The surface that this nanobody covered on the sensor histidine kinase YehU, from Eubacteriales, consisted mainly of β-strands, with a loop and helices alongside. It offered exposed backbone for hydrogen bonding and several acidic side chains. All structures and binding outcomes described here were computed, and none was tested by experiment.

Target sequence: MLAAQAKLKDNLLKEQKMKQKLSLDLLQEQVNPHFLYNTLDNICSLAEINENETLIEVVMNLSKFYRETLSKGSFYVTIKDEISITTAYLNIMRIRYFNKFEFTISCPDYLKAYPCLKLLLQPIVENSIYHGIAQIYYTGMINIDITESENGIRFTVRDNGVGISQKRIEEIWEEQNSHFGLKNVDQRIKLYYGDQYGLKIEQNADNGCTITLEIAKEV

Starting nanobody: AVQLQASGGGFVQPGGSLRLSCAASGFIFSTYNMGWFRQAPGKEREFVSAILSRNGKTYYADSVKGRFTISRDNSKNTVYLQMNSLRAEDTATYYCAAIYSGTIEEPESYPYWGQGTQVTVSS

A model of the two together, with the target as the first chain:
Amino acid sequence: MLAAQAKLKDNLLKEQKMKQKLSLDLLQEQVNPHFLYNTLDNICSLAEINENETLIEVVMNLSKFYRETLSKGSFYVTIKDEISITTAYLNIMRIRYFNKFEFTISCPDYLKAYPCLKLLLQPIVENSIYHGIAQIYYTGMINIDITESENGIRFTVRDNGVGISQKRIEEIWEEQNSHFGLKNVDQRIKLYYGDQYGLKIEQNADNGCTITLEIAKEV
Amino acid sequence: AVQLQASGGGFVQPGGSLRLSCAASGFIFSTYNMGWFRQAPGKEREFVSAILSRNGKTYYADSVKGRFTISRDNSKNTVYLQMNSLRAEDTATYYCAAIYSGTIEEPESYPYWGQGTQVTVSS
Repeated sequence: MLAAQAKLKDNLLKEQKMKQKLSLDLLQEQVNPHFLYNTLDNICSLAEINENETLIEVVMNLSKFYRETLSKGSFYVTIKDEISITTAYLNIMRIRYFNKFEFTISCPDYLKAYPCLKLLLQPIVENSIYHGIAQIYYTGMINIDITESENGIRFTVRDNGVGISQKRIEEIWEEQNSHFGLKNVDQRIKLYYGDQYGLKIEQNADNGCTITLEIAKEV
Repeated sequence: AVQLQASGGGFVQPGGSLRLSCAASGFIFSTYNMGWFRQAPGKEREFVSAILSRNGKTYYADSVKGRFTISRDNSKNTVYLQMNSLRAEDTATYYCAAIYSGTIEEPESYPYWGQGTQVTVSS
């Protein structure tokens, strides 16, 4: 009896500490100063060359990104909100990379109202851009599909970049203190949804990488 | 100037079939993702189907899955919608649209639209 109560209290304390750490990591990522500074630099460059339509598009997407990431006080948003945040980010990055890549996002309407952890897609699309697409000489492609799975909701992010070796995948899972990388997303999913959920990283048969994450329908 | 010309609509009885075509010009067709939307009187424009340019993946609204088939022919700059087992609720104006990047089920993501072709399913 007393030993079981002490173990329960210790587990609750560990869970609270992890939630506090994840909350701090989320706050830091919501600001995202490198993204902000690089986007402001891009805005200035577009202004200097009088690309007013593109300039307005970047400013509107930047405003949408921060309005939506900063306006929610919860760890959870709707899938609709996560799509909106991700779309705004990708629109800015497509312009910054001179249309080097294209993207699509697909989600059935009935899934859009379901809750999900905030910023699940962000590290995944950043991985596709910086580690997959940035190094290729052909037009990049990022396809994001949100579907119902047997055990919940599945997000599939497929790119046609350079891909990822099995050795690199193992290094990602062994990383200590991954502050908003793929391991951090996996840890957040497992903490909030359960150990049966999380990330899976695969090399595509042709080229590029597919990252699949699964969450429960219920919080 | 980008042009999307939809055709192939008409009257058909329930259970019948129609094939819609959409001929495109004014852009590099092989680089754009293509979608079909429909709008019944008094209703909002809704997603029907889409086909991606680079990998050919297809998407369907639940209401048409298994009955409609989207395809494209890049040599003819044309996207098709084969509609089988038509129902009265399929009655609408059908629009083709083109998108480079974005959310494929959302009409507001598409910058380029055809004029539409009427499909009427009635006894």

Residues are numbered sequentially along each chain, without an antibody scheme. The binder's CDR3 loop lay along the target strand from Glu102 to Ser106, while CDR2 reached across to target Met141, Asn143 and Asp145.

## Round 1: position 102

The swap p.Gly102Asp replaced a CDR3 glycine whose backbone hydrogen-bonded to the backbones of target Phe103 and Ile105. The resulting binder was predicted to be a far weaker hit than the start. It had no reliable placement on the target, perhaps because an added side chain crowded the closely paired backbones.

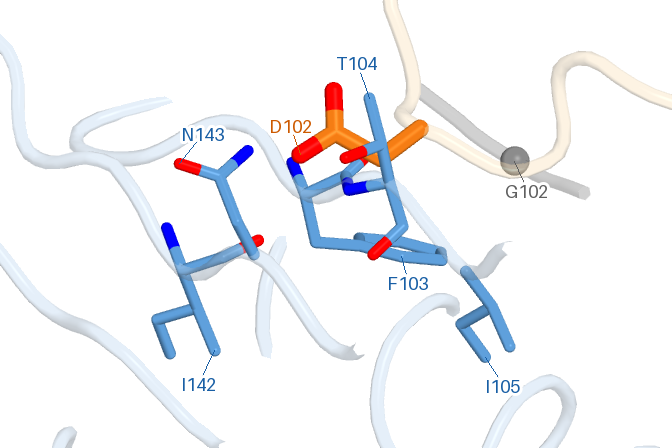
The swap p.Gly102Asp is overlaid on the earlier pose, with the old residue gray, the new one orange, and target residues including Phe103 and Ile105 blue. Only one of the repeated predictions is pictured each time, with dashes for its possible hydrogen bonds; the description keeps to bonds found in a majority of the models.

## Round 2: positions 33, 59 and 100

Before p.Asn33Pro/p.Tyr59Leu/p.Tyr100His, binder Asn33 grazed target Glu102 and Thr104, Tyr59 contacted target Ser106 and hydrogen-bonded to Asp145, and Tyr100 rested against target Glu102. Introducing these swaps sharply lowered predicted affinity. The pose became uncertain. Losing the Tyr59 hydroxyl or straining CDR1 with proline could have contributed, but the effects were inseparable.

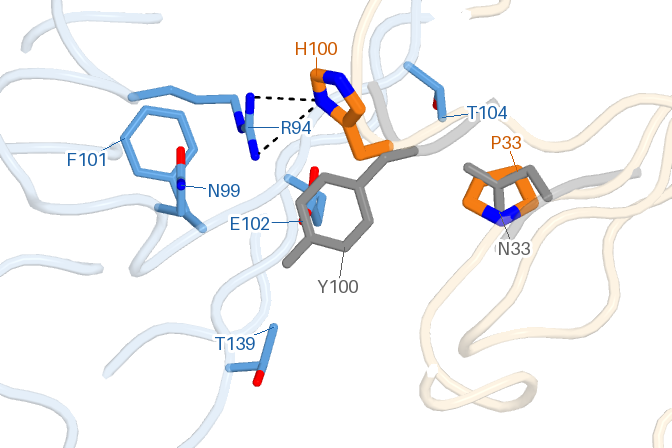
The swaps p.Asn33Pro/p.Tyr100His appear with target Arg94, Glu102 and Thr104.

## Round 3: positions 52, 101 and 102

The combination p.Leu52Phe/p.Ser101Pro/p.Gly102Asn changed the paired glycine, a leucine lying against target Thr104, and a serine hydrogen-bonded to the target's Phe103 backbone. As modeled, it appeared to impair binding severely. No dependable complex emerged, possibly because the adjacent CDR3 swaps disrupted backbone pairing.

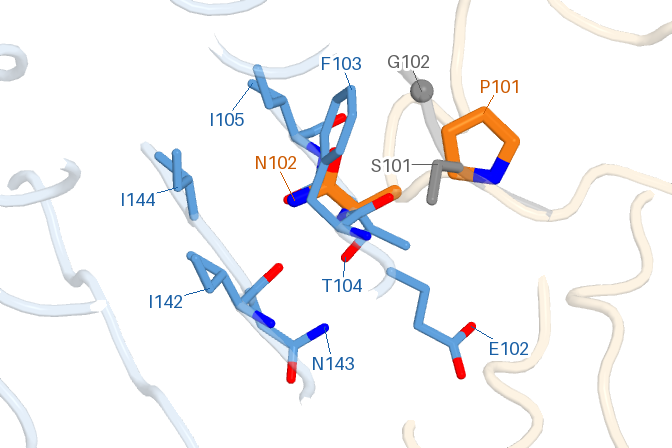
The swaps p.Ser101Pro/p.Gly102Asn are overlaid on the earlier pose beside target Phe103 and Ile105.

## Round 4: position 102

With p.Gly102Leu, the glycine paired to target Phe103 and Ile105 gave way to a hydrophobic residue. Predicted binding was far worse than that of the start, with no clear pose. Since acidic and nonpolar replacements fared alike, the likely problem was space or backbone geometry rather than charge.

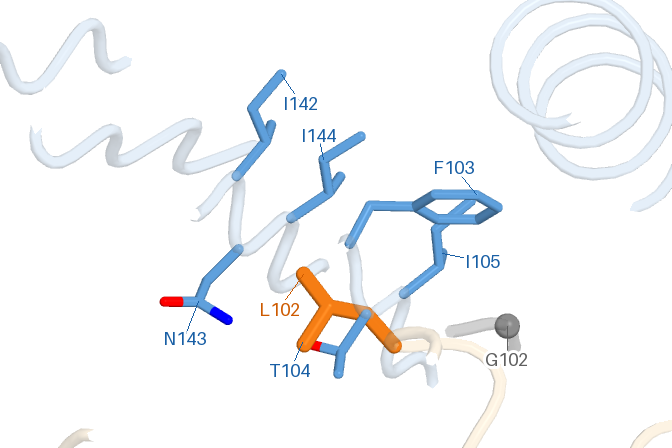
The swap p.Gly102Leu is overlaid on the earlier pose near target Phe103, Ile105 and Ile142.

## Round 5: positions 54, 101 and 102

The swaps p.Arg54Lys/p.Ser101Arg/p.Gly102Pro altered the strand-binding serine and glycine, plus an arginine that contacted target Thr139 and Met141 and formed a salt bridge with Glu102. Were the binder to take them on, the expected result would be a large loss of binding. The model gave no trustworthy arrangement. Proline's lack of a backbone hydrogen-bond donor was one plausible cause among several.

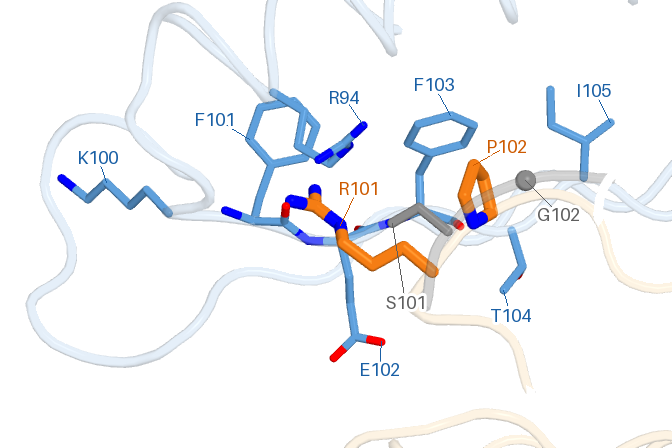
The swaps p.Ser101Arg/p.Gly102Pro are overlaid on the earlier pose near target Arg94, Phe103 and Ile105.

## Round 6: position 101

The swap p.Ser101Tyr replaced the serine that touched target Phe103 and hydrogen-bonded to its backbone. This binder was a far weaker predicted hit than the start. Tyrosine lay against target Arg94 and Phe103, but the hydrogen bond was gone, suggesting that bulk could not substitute for a small, well-placed polar group.

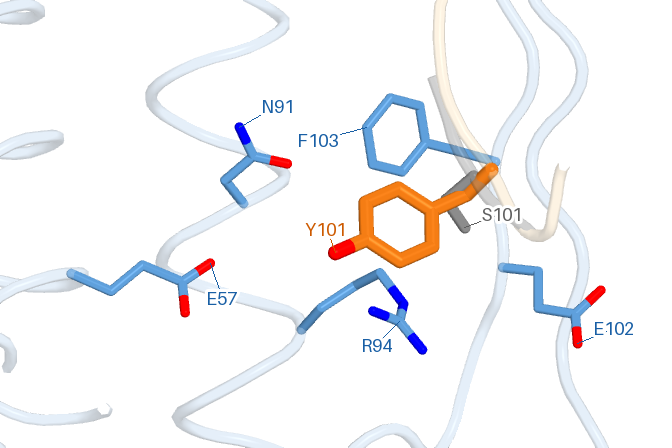
The swap p.Ser101Tyr appears with target Asn91, Arg94 and Phe103.

## Round 7: positions 52, 100 and 105

Before p.Leu52Lys/p.Tyr100Thr/p.Glu105Arg, the leucine touched target Thr104, the tyrosine touched target Glu102, and the glutamate hydrogen-bonded to target Ser106 and the Cys107 backbone. Introducing the three swaps greatly lowered computed affinity and left the pose unresolved. Arginine's side chain probably could not accept the hydrogen bonds that glutamate had, although no single swap could be blamed.

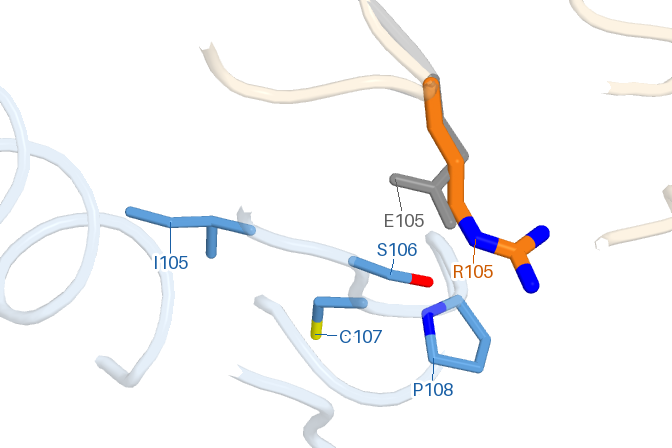
The swap p.Glu105Arg is overlaid on the earlier pose beside target Ser106 and Cys107.

## Round 8: position 106

The swap p.Glu106Asp shortened a CDR3 glutamate that formed a salt bridge with target Lys112 but lay near the like-charged Asp109. In the model, it appeared to leave binding essentially unaffected. Aspartate made no lasting target contact, while binder Ser101 gained contact with target Arg94. Lost attraction and relieved repulsion may have offset each other. The start remained the best design so far.

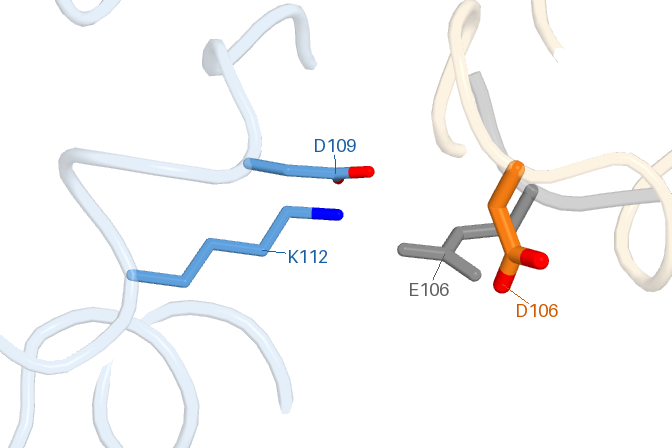
The swap p.Glu106Asp appears with target Asp109 and Lys112.

## Round 9: position 100

With p.Tyr100Lys, a flexible, positive side chain replaced the CDR3 ring resting on target Glu102. Predicted binding was better than that of the start, and the swap was carried forward. Lysine formed a salt bridge with Glu102, and binder Ser101 now touched and hydrogen-bonded to target Arg94. The benefit may have come from removing the ring and letting the loop settle, and not necessarily from the charge.

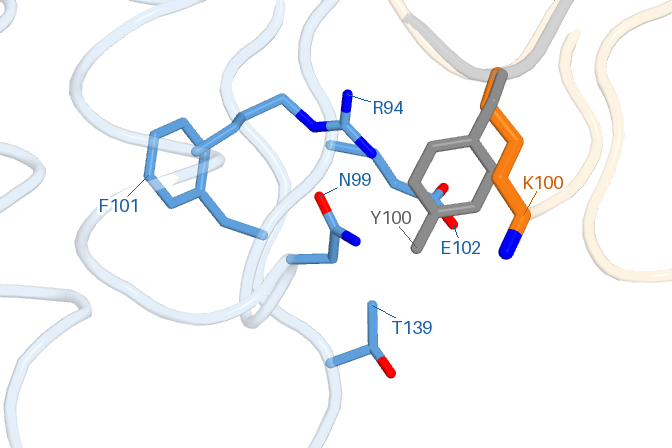
The swap p.Tyr100Lys appears with target Arg94 and Glu102.

## Round 10: position 103

The swap p.Thr103Val changed a CDR3 threonine that only brushed target Ile83, Thr87 and Ile105. Taking it on was predicted to improve binding, and it joined Lys100 in the best design so far. Valine nestled against target Ile105, and binder Glu106 no longer sat close to target Asp109. Exchanging a hydroxyl for a methyl probably suited this largely nonpolar patch while adding little bulk.

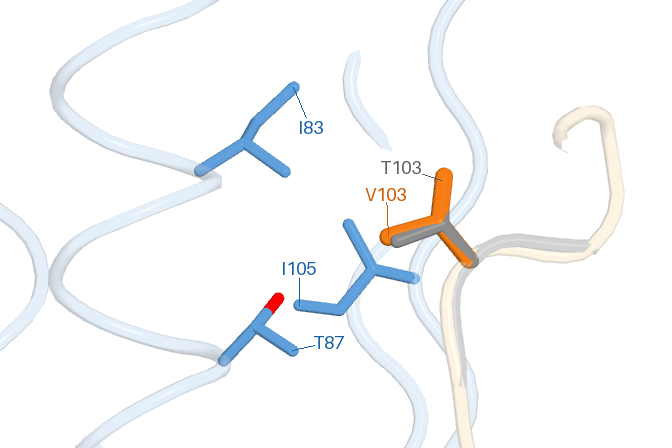
The swap p.Thr103Val appears with target Ile83, Thr87 and Ile105.

## Round 11: positions 52, 102 and 105

The combination p.Leu52Glu/p.Gly102Ile/p.Glu105Ile replaced a leucine now just grazing target Thr104 and Asn143, the paired glycine, and the glutamate bonded to target Ser106 and Cys107. This binder was predicted to be a far weaker hit than the best design so far. It had no credible pose, consistent with earlier glycine replacements, though the other swaps could also have hurt.

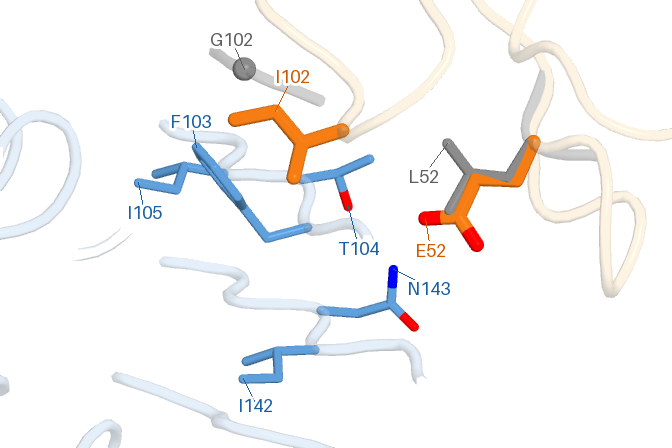
The swaps p.Leu52Glu/p.Gly102Ile are overlaid on the earlier pose near target Thr104, Ile105 and Asn143.

## Round 12: position 31

The swap p.Thr31Ser trimmed a CDR1 residue in marginal contact with target Glu102. Introducing it kept predicted affinity about level, and it was not retained. Serine's contact was equally slight, suggesting that the methyl mattered little. Binder Arg54 regained a salt bridge with Glu102 that had lapsed, without evident benefit.

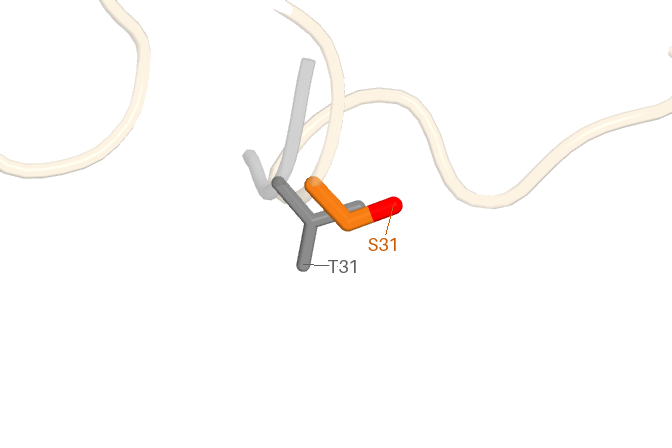
The swap p.Thr31Ser appears with no target residue close enough to be drawn.

## Round 13: position 100

With p.Lys100Thr, the binder gave up the lysine that touched target Glu102 and paired with its charge. Modeled binding appeared essentially unaffected, and lysine stayed. Threonine still touched Glu102, while binder Arg54 formed a salt bridge with it. Either arginine compensated or the lysine's charge had contributed little.

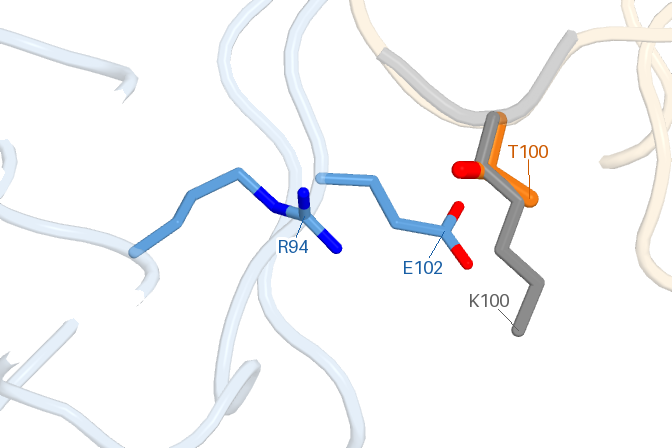
The swap p.Lys100Thr appears with target Arg94 and Glu102.

## Round 14: positions 59, 102 and 103

The swaps p.Tyr59Glu/p.Gly102Ser/p.Val103Tyr replaced the tyrosine bonded to target Asp145, the paired glycine, and the valine against target Ile105. Computed binding was far worse than that of the best design so far. No well-defined complex emerged. Repulsion from Asp145 and crowding along the strand were both possible explanations.

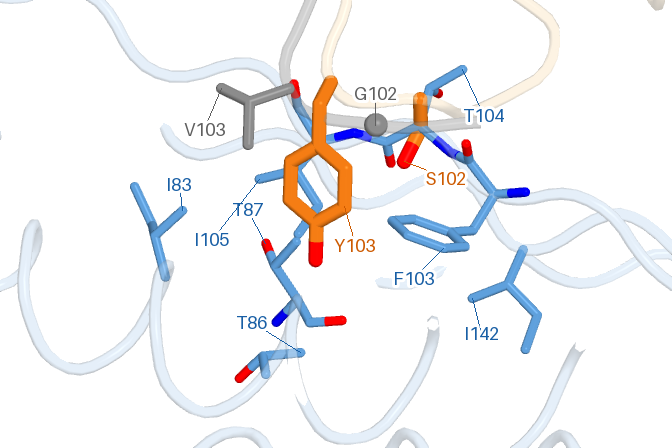
The swaps p.Gly102Ser/p.Val103Tyr are overlaid on the earlier pose near target Ile83, Thr87 and Ile105.

## Round 15: positions 28, 54 and 111

Before p.Ile28Thr/p.Arg54Asn/p.Pro111Asp, binder Arg54 rested on target Met141, while Ile28 in CDR1 and Pro111 in CDR3 had no persistent target contact. Taking on these swaps was expected to improve binding, and all three were kept. Asn54 preserved the Met141 contact and hydrogen-bonded to target Asn143, while the other two remained out of steady contact. Binder Leu52 settled against target Thr104, and target Glu102 gained a hydrogen bond from binder Ser101 but lost its salt bridge to binder Lys100. The new hydrogen bonds may have helped, but no swap was tested alone.

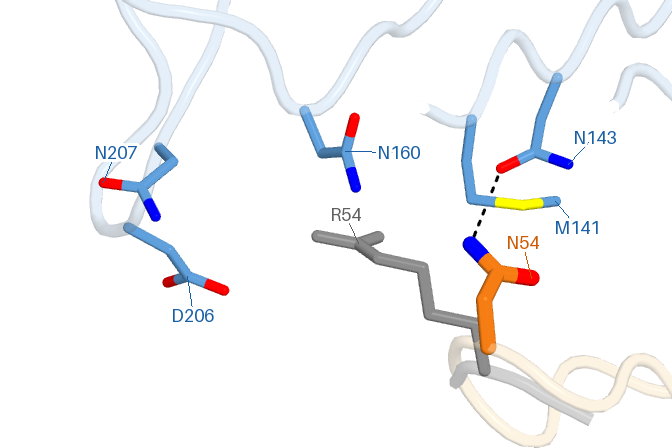
The swap p.Arg54Asn appears with target Met141 and Asn143.

## Round 16: position 57

The swap p.Lys57Tyr replaced a CDR2 lysine that formed a salt bridge with target Asp145. The variant was a comparable predicted hit to the best design so far and was not adopted. Tyrosine only skimmed target Asp145 and Arg158, so the bridge seemed dispensable.

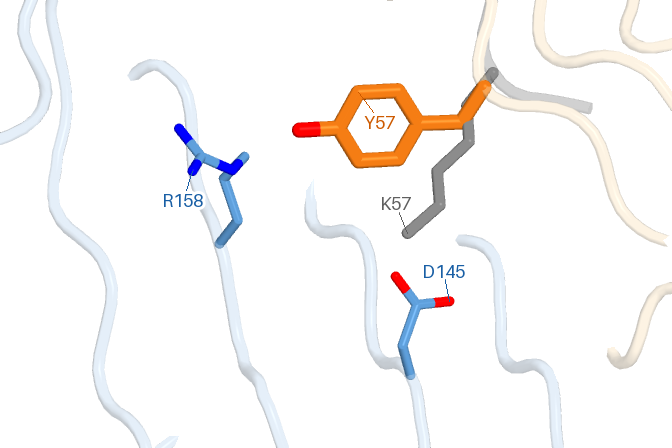
The swap p.Lys57Tyr appears with target Asp145 and Arg158.

## The resulting design

The overall best design carried p.Ile28Thr/p.Arg54Asn/p.Tyr100Lys/p.Thr103Val/p.Pro111Asp. It was predicted to bind far better than the start, with a confidently modeled interface.

Final sequence: AVQLQASGGGFVQPGGSLRLSCAASGFTFSTYNMGWFRQAPGKEREFVSAILSNNGKTYYADSVKGRFTISRDNSKNTVYLQMNSLRAEDTATYYCAAIKSGVIEEPESYDYWGQGTQVTVSS

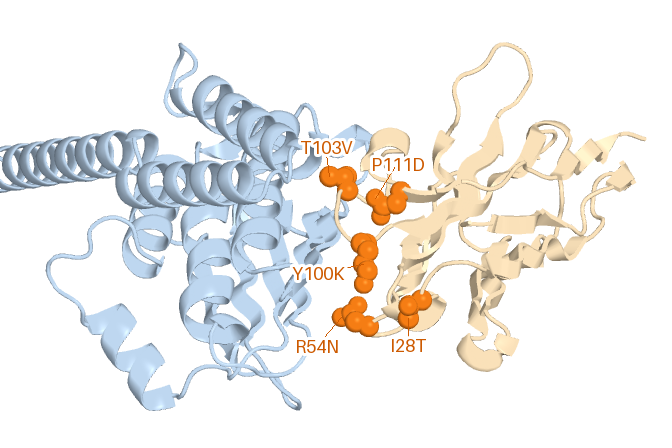
The whole final complex shows the target in pale blue and the binder in pale orange, with side chains that differ from the start as orange spheres.

The predictions favored a binder whose CDR3 backbone paired with the target strand through Gly102 and Ile104. Around that pairing, they favored small, polar Ser101 at the target's Phe103 backbone, compact, nonpolar Val103 against target Ile105, and lysine or threonine in place of tyrosine at binder position 100. Binder Leu52 supplied nonpolar contact, and Asn54, Tyr59 and Glu105 supplied hydrogen bonds, although these positions were varied only in combinations. The salt bridges from binder Lys57, Lys100 and Glu106 each appeared expendable. The clearest changes to avoid were a bulky ring at binder position 101 and replacement of Gly102, since every variant lacking that glycine was predicted to bind far worse.